A helical minibinder against a Chloroflexota ferredoxin-type protein

The surface that the binder covered on its target, a 4Fe-4S ferredoxin-type domain-containing protein from Chloroflexota, was assembled from loops, strands and a few helical residues. It presented a tyrosine and a phenylalanine, both in loops, among aliphatic and acidic side chains. All structures and binding effects described here were computed, and none was tested by experiment.

Target sequence: MTSIVRGIYQINVYKELCKACGLCVAWCPQDVLAADAEGYPITPHLAQCINCKLCERHCPDFAIEVIPPEVEVADVQSILHAR

Starting binder, 94 residues: GPSPAEAERNLLEANRRVTDLLHRLMNGERADEVARNAERTVRDARGALEEFMRALQEQPASREQLRNFAFLQRAFARSIRQLYELIAELRRNQ

Modelled complex:
């Protein structure tokens, strides 16, 4: 059984841990992240995320994570039914 | 026992203590000194996580509360892993 991961990665920020340092924004190679007026990360270009984890790895306060999209069973079932 | 909000705040404090140890190592404190504090600090944070989980199980939990728990559980796992990896790395270089 082969899964195909489809969809948009999710980026969660937990503001109570975040110190608004800007490292996640600076490290993102796909310009997914930007800082709001207070310096907290926001995701104006979320669909560009490639799950590289650089934002997670460079956050010294562990306040940001990238979550894979759900594996869509219908996509897998569509492939199986095409046989 | 604590409310879910109280348990969440306790977990945030406990997690900050874990990340504080990591930052102290990164700032040059001796690995042996930080390691002596690590076991208790990690144990306390695990206890706070379990307490939060129990508080959420004993009453209807909002979707937001469940998301916060899942986030903090993952953040805690990452911080612990980095803490012990750095301790082990520094001890190999003694």
């Amino acid at each position: 059984m082969t899964s195909i991961v489809r969809g948009i990665y999710q980026i969660n920020v937990y503001k109570e841990l975040c110190k608004a340092c800007g490292l996640c924004v600076a490290w993102c190679p796909q310009d997914v992240l930007a800082a709001d007026a207070e310096g907290y990360p926001i995701t104006p270009h979320l669909a560009q995320c490639i799950n590289c984890k650089l934002c997670e790895r460079h956050c010294p306060d562990f306040a940001i994570e990238v979550i894979p999209p759900e594996v869509e069973v219908a996509d897998v079932q569509s492939i199986l039914h095409a046989r | 026992g604590p409310s879910p909000a109280e348990a969440e705040r306790n977990l945030l404090e406990a997690n900050r203590r874990v990340t504080d140890l990591l930052h102290r190592l990164m700032n040059g404190e001796r690995a042996d000194e930080v390691a002596r504090n690590a076991e208790r600090t990690v144990r306390d944070a695990r206890g706070a996580l379990e307490e939060f989980m129990r508080a959420l199980q004993e009453q209807p939990a909002s979707r937001e509360q469940l998301r916060n728990f899942a986030f903090l559980q993952r953040a805690f796992a990452r911080s612990i892993r980095q803490l012990y990896e750095l301790i082990a790395e520094l001890r190999r270089n003694q």

The binder met this surface with helices 1 and 3. Its Glu8, Leu12, Asn68, Phe71 and Leu72 gathered around target Tyr14, while its Thr19, Leu22, Arg78, Ser79 and Gln82 lay against target Phe62. Each round edited the best design so far, called the reference, and edits were carried forward only when they improved on it.

Round 1 made the edit Gln82→Arg in helix 3, where the glutamine rested against target Phe62. Carrying it, the binder was predicted to bind more strongly, and it became the reference. Arginine kept the same contact, and may have been favored for laying a positive charge near an aromatic ring on an acidic surface.

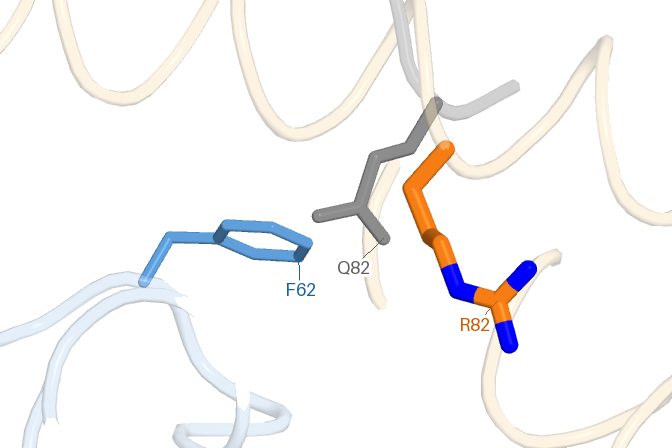
Gln82→Arg beside target Phe62, with the old side chain in gray, the new one in orange and the target in blue. Here and below, any dashes link polar atoms that lie close in one sampled model; only those that persist from model to model count as bonds in the text.

In round 2, Arg74→Ala replaced a helix 3 residue that formed a salt bridge with target Glu65. The edit left the binder far weaker in prediction. No reliable bound arrangement emerged, which suggested that the ion pair helped to locate the helix.

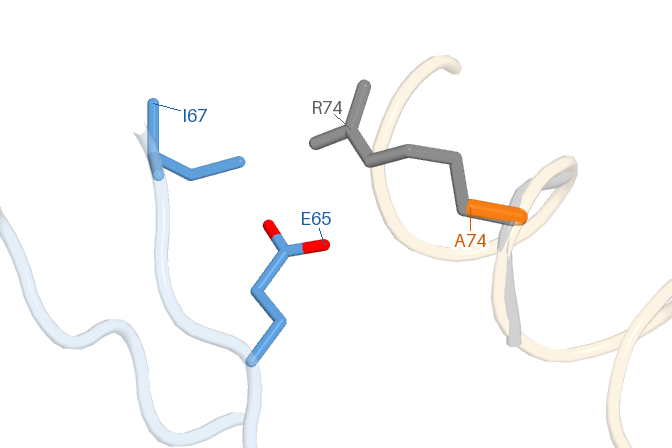
Arg74→Ala, laid onto the earlier pose, with target Glu65 and Ile67.

Round 3 tried Leu22→Ile in helix 1, where the leucine touched target Phe62. Predicted affinity was about level with the reference, and leucine stayed. Isoleucine reached the same ring, so this hydrophobic contact apparently tolerated a change in branching.

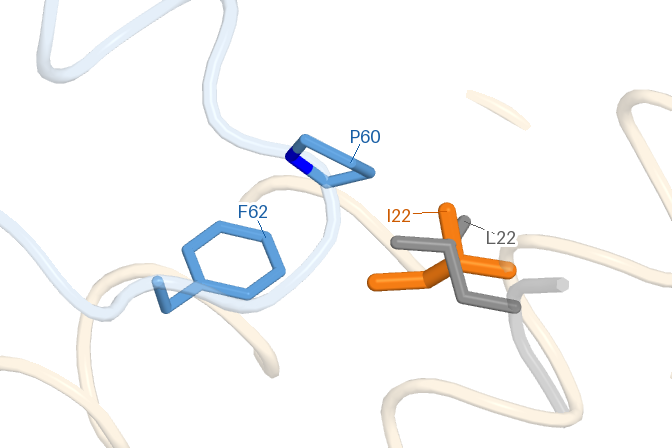
Leu22→Ile with target Pro60 and Phe62.

Round 4 combined Phe71→Tyr and Leu72→Phe in helix 3. The phenylalanine had spanned target Asn12, Tyr14, Ala63, Ile64 and Glu65, and the leucine had adjoined Tyr14. With both edits, the binder was expected to bind far more weakly, and its placement became uncertain. An added hydroxyl or a new ring may have crowded the site, but their effects could not be separated.

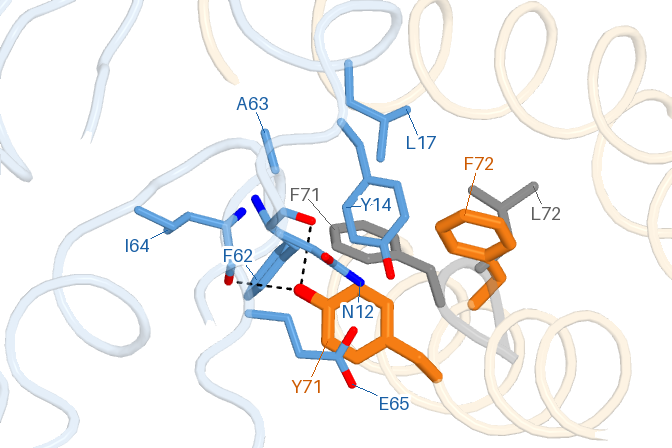
Phe71→Tyr and Leu72→Phe with target residues including Asn12, Tyr14 and Ala63.

Round 5 introduced Asn68→Lys at another helix 3 contact with target Tyr14. The edit weakened modelled binding. Lysine still met the tyrosine, but binder Leu12 lost touch with that ring, and binder Glu8 came close to the likewise negative target Glu16. The cost may have lain in this disturbance of helix 1.

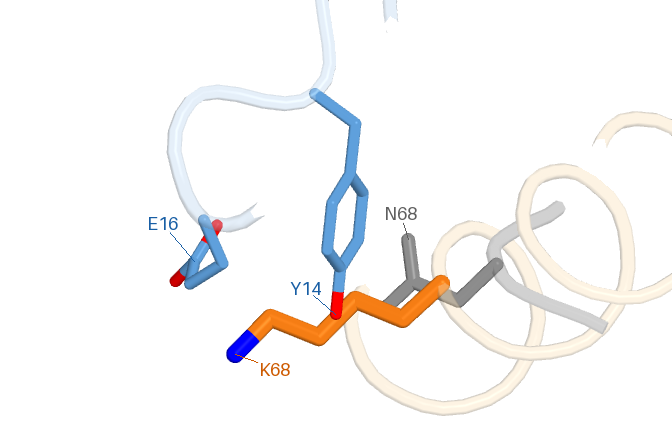
Asn68→Lys with target Tyr14 and Glu16.

Round 6 paired Arg74→Ile with Arg78→Ala. The first arginine had bridged to target Glu65, while the second, a turn along helix 3, had leaned on target Phe62 and hydrogen-bonded to the backbone of Ile64. The variant showed a large loss of predicted affinity. It had no well-defined pose, plausibly because neither replacement could supply a charge or a side-chain hydrogen bond.

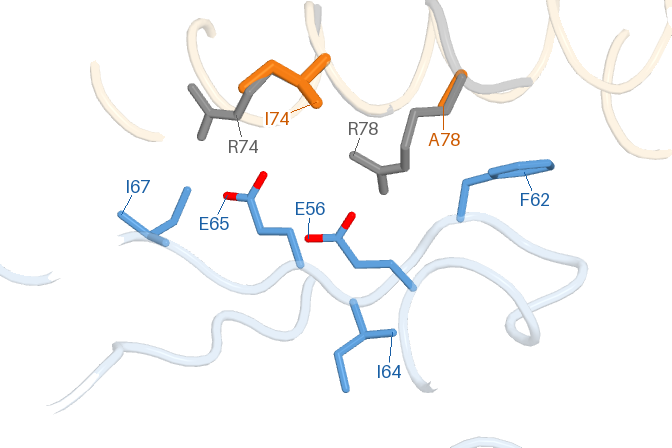
Arg74→Ile and Arg78→Ala, laid onto the earlier pose, with target Glu56, Phe62, Ile64, Glu65 and Ile67.

In round 7, Ala75→Tyr changed a helix 3 residue that only grazed target Phe62. Carrying the tyrosine, the binder was predicted to be far weaker, and it could not be placed reliably. The alanine probably sat where the two proteins left too little room for a ring.

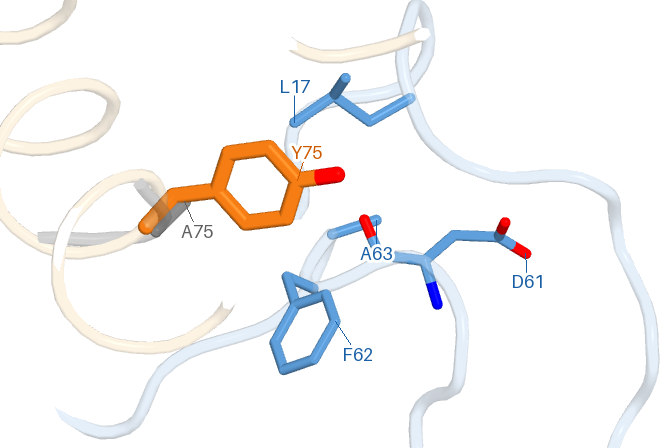
Ala75→Tyr, laid onto the earlier pose, with target Leu17, Asp61, Phe62 and Ala63.

Round 8 tested Leu72→Ile at its contact with target Tyr14. The edit left computed binding far weaker. Isoleucine still touched the tyrosine, and binder Ala75 now settled against target Phe62, so the contacts did not explain the loss. Branching closer to the backbone may have suited the helix or the local fit less well.

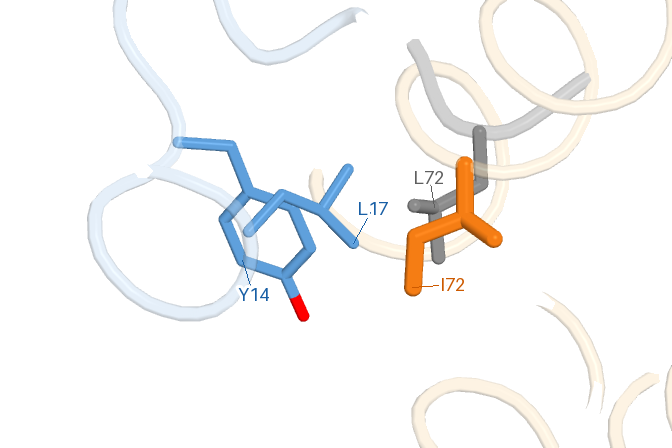
Leu72→Ile with target Tyr14 and Leu17.

Round 9 made the edit Arg78→Tyr, where arginine had engaged target Phe62 and the Ile64 backbone. Predicted affinity fell steeply, and no dependable complex was obtained. Although tyrosine can pack with another ring, it probably could not reproduce the flexible reach and charged, hydrogen-bonding tip of arginine.

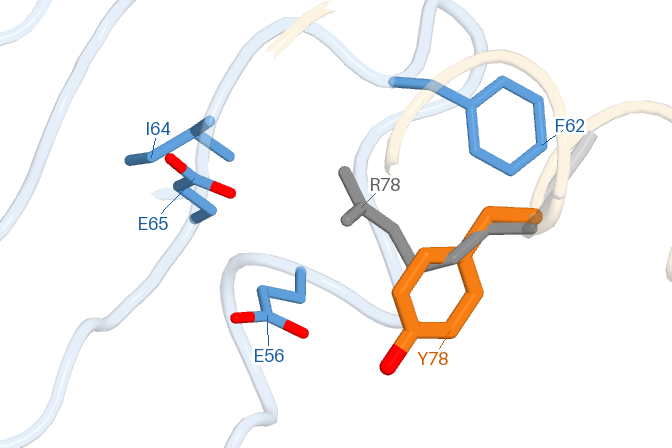
Arg78→Tyr, laid onto the earlier pose, with target Glu56, Phe62, Ile64 and Glu65.

In round 10, Phe71→Trp altered the ring lying across target Asn12, Tyr14 and Ala63 through Glu65. With tryptophan, the binder was expected to be far weaker. Its position on the target was unresolved, suggesting that the larger indole did not fit the space that phenylalanine occupied.

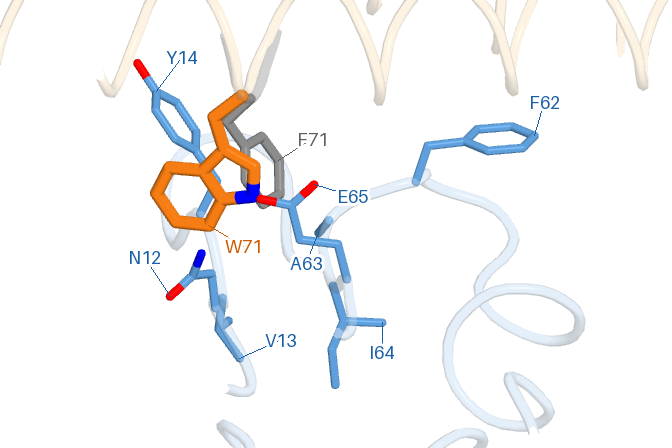
Phe71→Trp, laid onto the earlier pose, with target Asn12 through Tyr14 and Phe62 through Glu65.

Round 11 joined Asn15→Met in helix 1 to Arg63→Glu in helix 3. The asparagine had brushed target Leu17, and the arginine had no consistent partner on the target. Together the edits strengthened predicted binding, and both entered the reference. Methionine still only brushed Leu17 and glutamate found no steady partner, so the contacts offered no explanation, and neither edit could be credited alone.

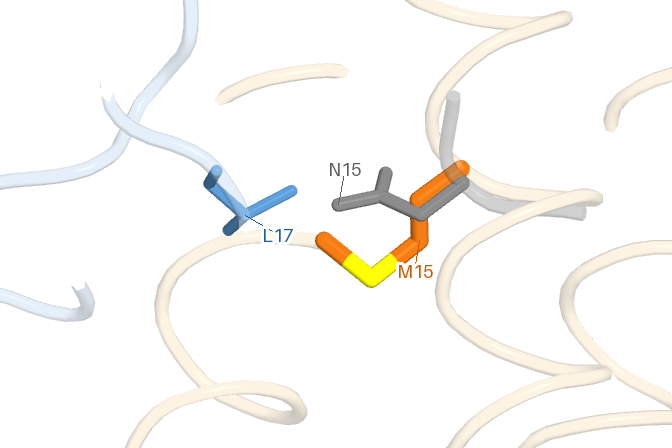
Asn15→Met with target Leu17.

Round 12 tried Asn68→Glu, again beside target Tyr14. The variant lost predicted affinity. Glutamate kept the ring contact, but binder Glu8 once more approached target Glu16. Since side chains of both charges had fared worse here, the shortness or neutrality of asparagine seemed to matter.

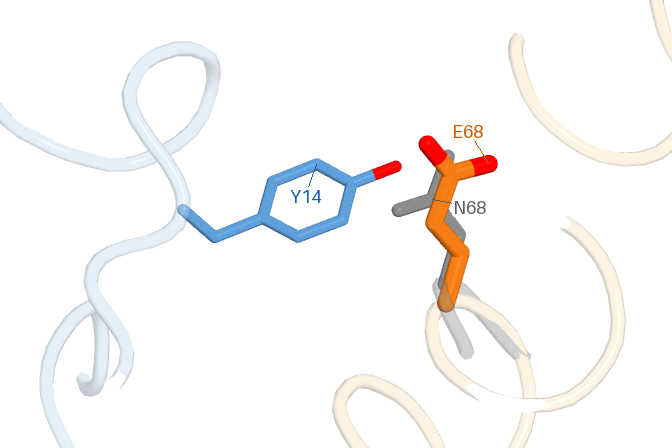
Asn68→Glu with target Tyr14.

In round 13, Thr19→Ile changed a helix 1 residue that, in the current reference, only skimmed target Pro60, Asp61 and Phe62. Carrying isoleucine, the binder was predicted to be stronger, and it became the reference. The new side chain packed against Asp61 and Phe62, and its extra nonpolar bulk probably filled the space beside this loop more completely.

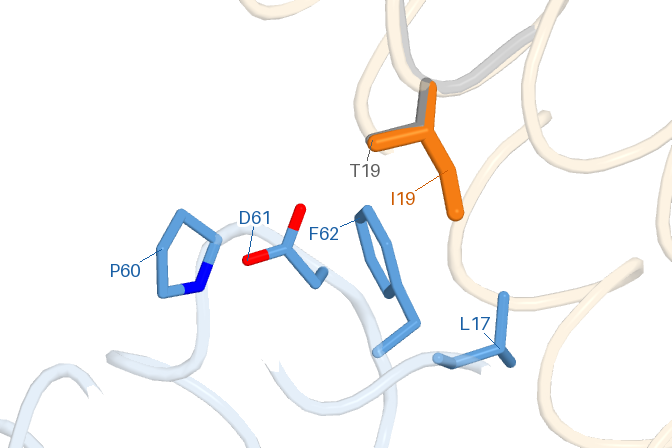
Thr19→Ile, with the old binder laid onto the new pose, beside target Leu17, Pro60, Asp61 and Phe62.

Round 14 introduced Glu8→Trp in helix 1, where glutamate hydrogen-bonded to target Tyr14. The edit left the binder weaker in prediction. Tryptophan both hydrogen-bonded to the tyrosine and lay against it, and binder Met15 closed on target Leu17, but binder Arg78 lost the packing it had by then acquired with target Glu56. Gains at one end of the interface may have been paid for at the other.

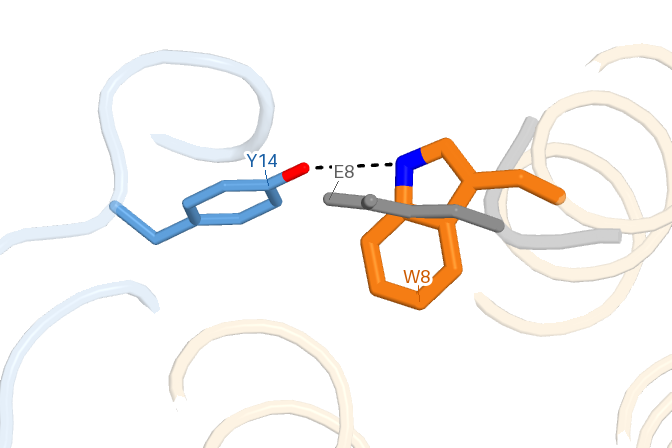
Glu8→Trp with target Tyr14.

Round 15 combined Arg74→Lys, at the salt bridge to target Glu65, with Ala75→Leu, at the glancing contact with target Phe62. The result was a large predicted loss, with no trustworthy pose. Lysine preserved the charge but shortened the reach, and leucine added bulk where tyrosine had fared badly. Either could have been responsible.

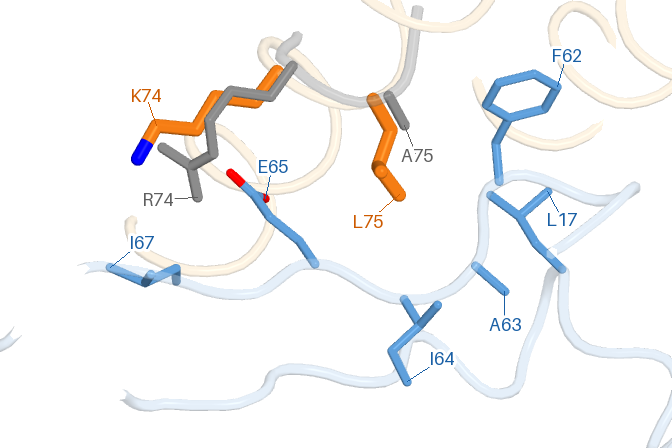
Arg74→Lys and Ala75→Leu with target residues including Phe62, Ala63 and Glu65.

Round 16 tested Ile19→Pro at the contact with target Asp61 and Phe62. With proline, the binder was expected to bind more weakly. Proline retained only Phe62, and binder His23 lost its hydrogen bond to the backbone of target Pro60. Binder Arg78 left Phe62 and switched its salt bridge from target Glu56 to Glu65, while binder Arg82 gained a hydrogen bond to the Glu56 backbone. Proline, which lacks an amide hydrogen, probably distorted helix 1 and shifted the interface.

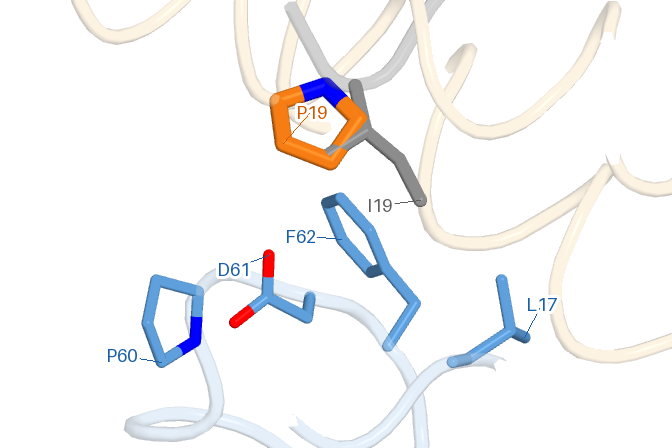
Ile19→Pro with target Leu17, Pro60, Asp61 and Phe62.

Round 17 paired Leu72→Phe, beside target Tyr14, with Arg78→His. That arginine had lain against target Glu56 and Phe62, forming a salt bridge to the former and a hydrogen bond to the Ile64 backbone. The edits left modelled binding far weaker and the complex poorly defined. Histidine was probably too short and too weakly charged to substitute, although the new ring at binder position 72 may also have interfered.

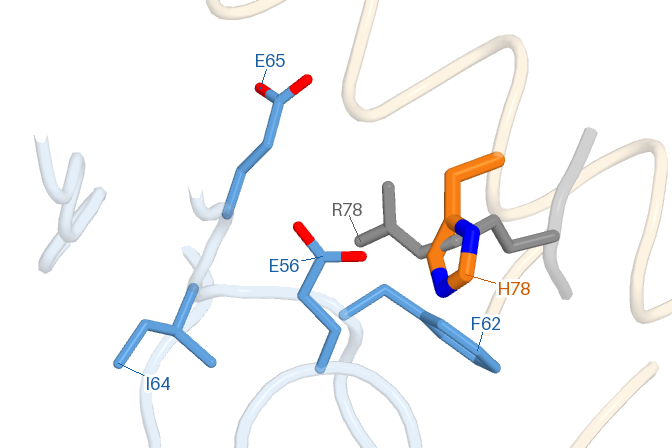
Arg78→His with target Glu56, Phe62, Ile64 and Glu65.

The best design overall was the reference from round 13, carrying Asn15→Met, Thr19→Ile, Arg63→Glu and Gln82→Arg. It was predicted to bind far better than the starting design, and its interface was modelled with confidence.

Final binder: GPSPAEAERNLLEAMRRVIDLLHRLMNGERADEVARNAERTVRDARGALEEFMRALQEQPASEEQLRNFAFLQRAFARSIRRLYELIAELRRNQ

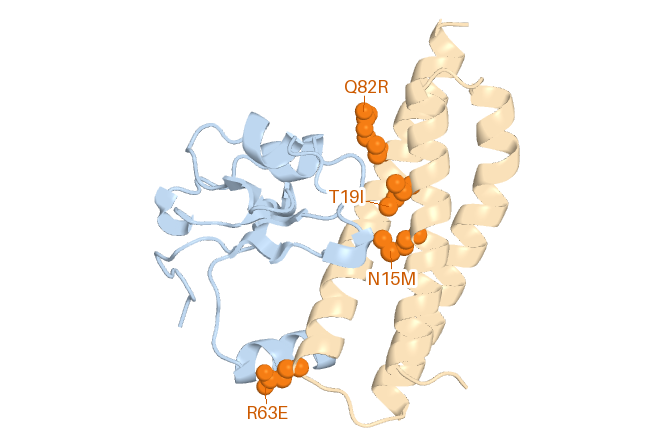
The whole final complex, with the target in pale blue, the binder in pale orange and the side chains that differ from the start as orange spheres.

The predictions favored a binder that fitted closely around target Tyr14 and Phe62 and met the neighboring acids with arginines. On helix 3, this meant Arg74 for target Glu65, Arg78 for target Glu56, Phe62 and the Ile64 backbone, and Arg82 beside Phe62. Around Tyr14, the preferred binder residues were a compact, neutral Asn68, the plain ring of Phe71, leucine at position 72 and a hydrogen-bonding Glu8. The Phe62 loop was best served by aliphatic side chains on helix 1, isoleucine at 19 and leucine or isoleucine at 22, with His23 reaching the target backbone. Binder Met15 and Glu63 were supported only as a pair. The changes to avoid, by the same predictions, were replacing Arg74 or Arg78, enlarging Phe71 or Ala75, and placing a charge at 68, isoleucine at 72, tryptophan at 8 or proline at 19.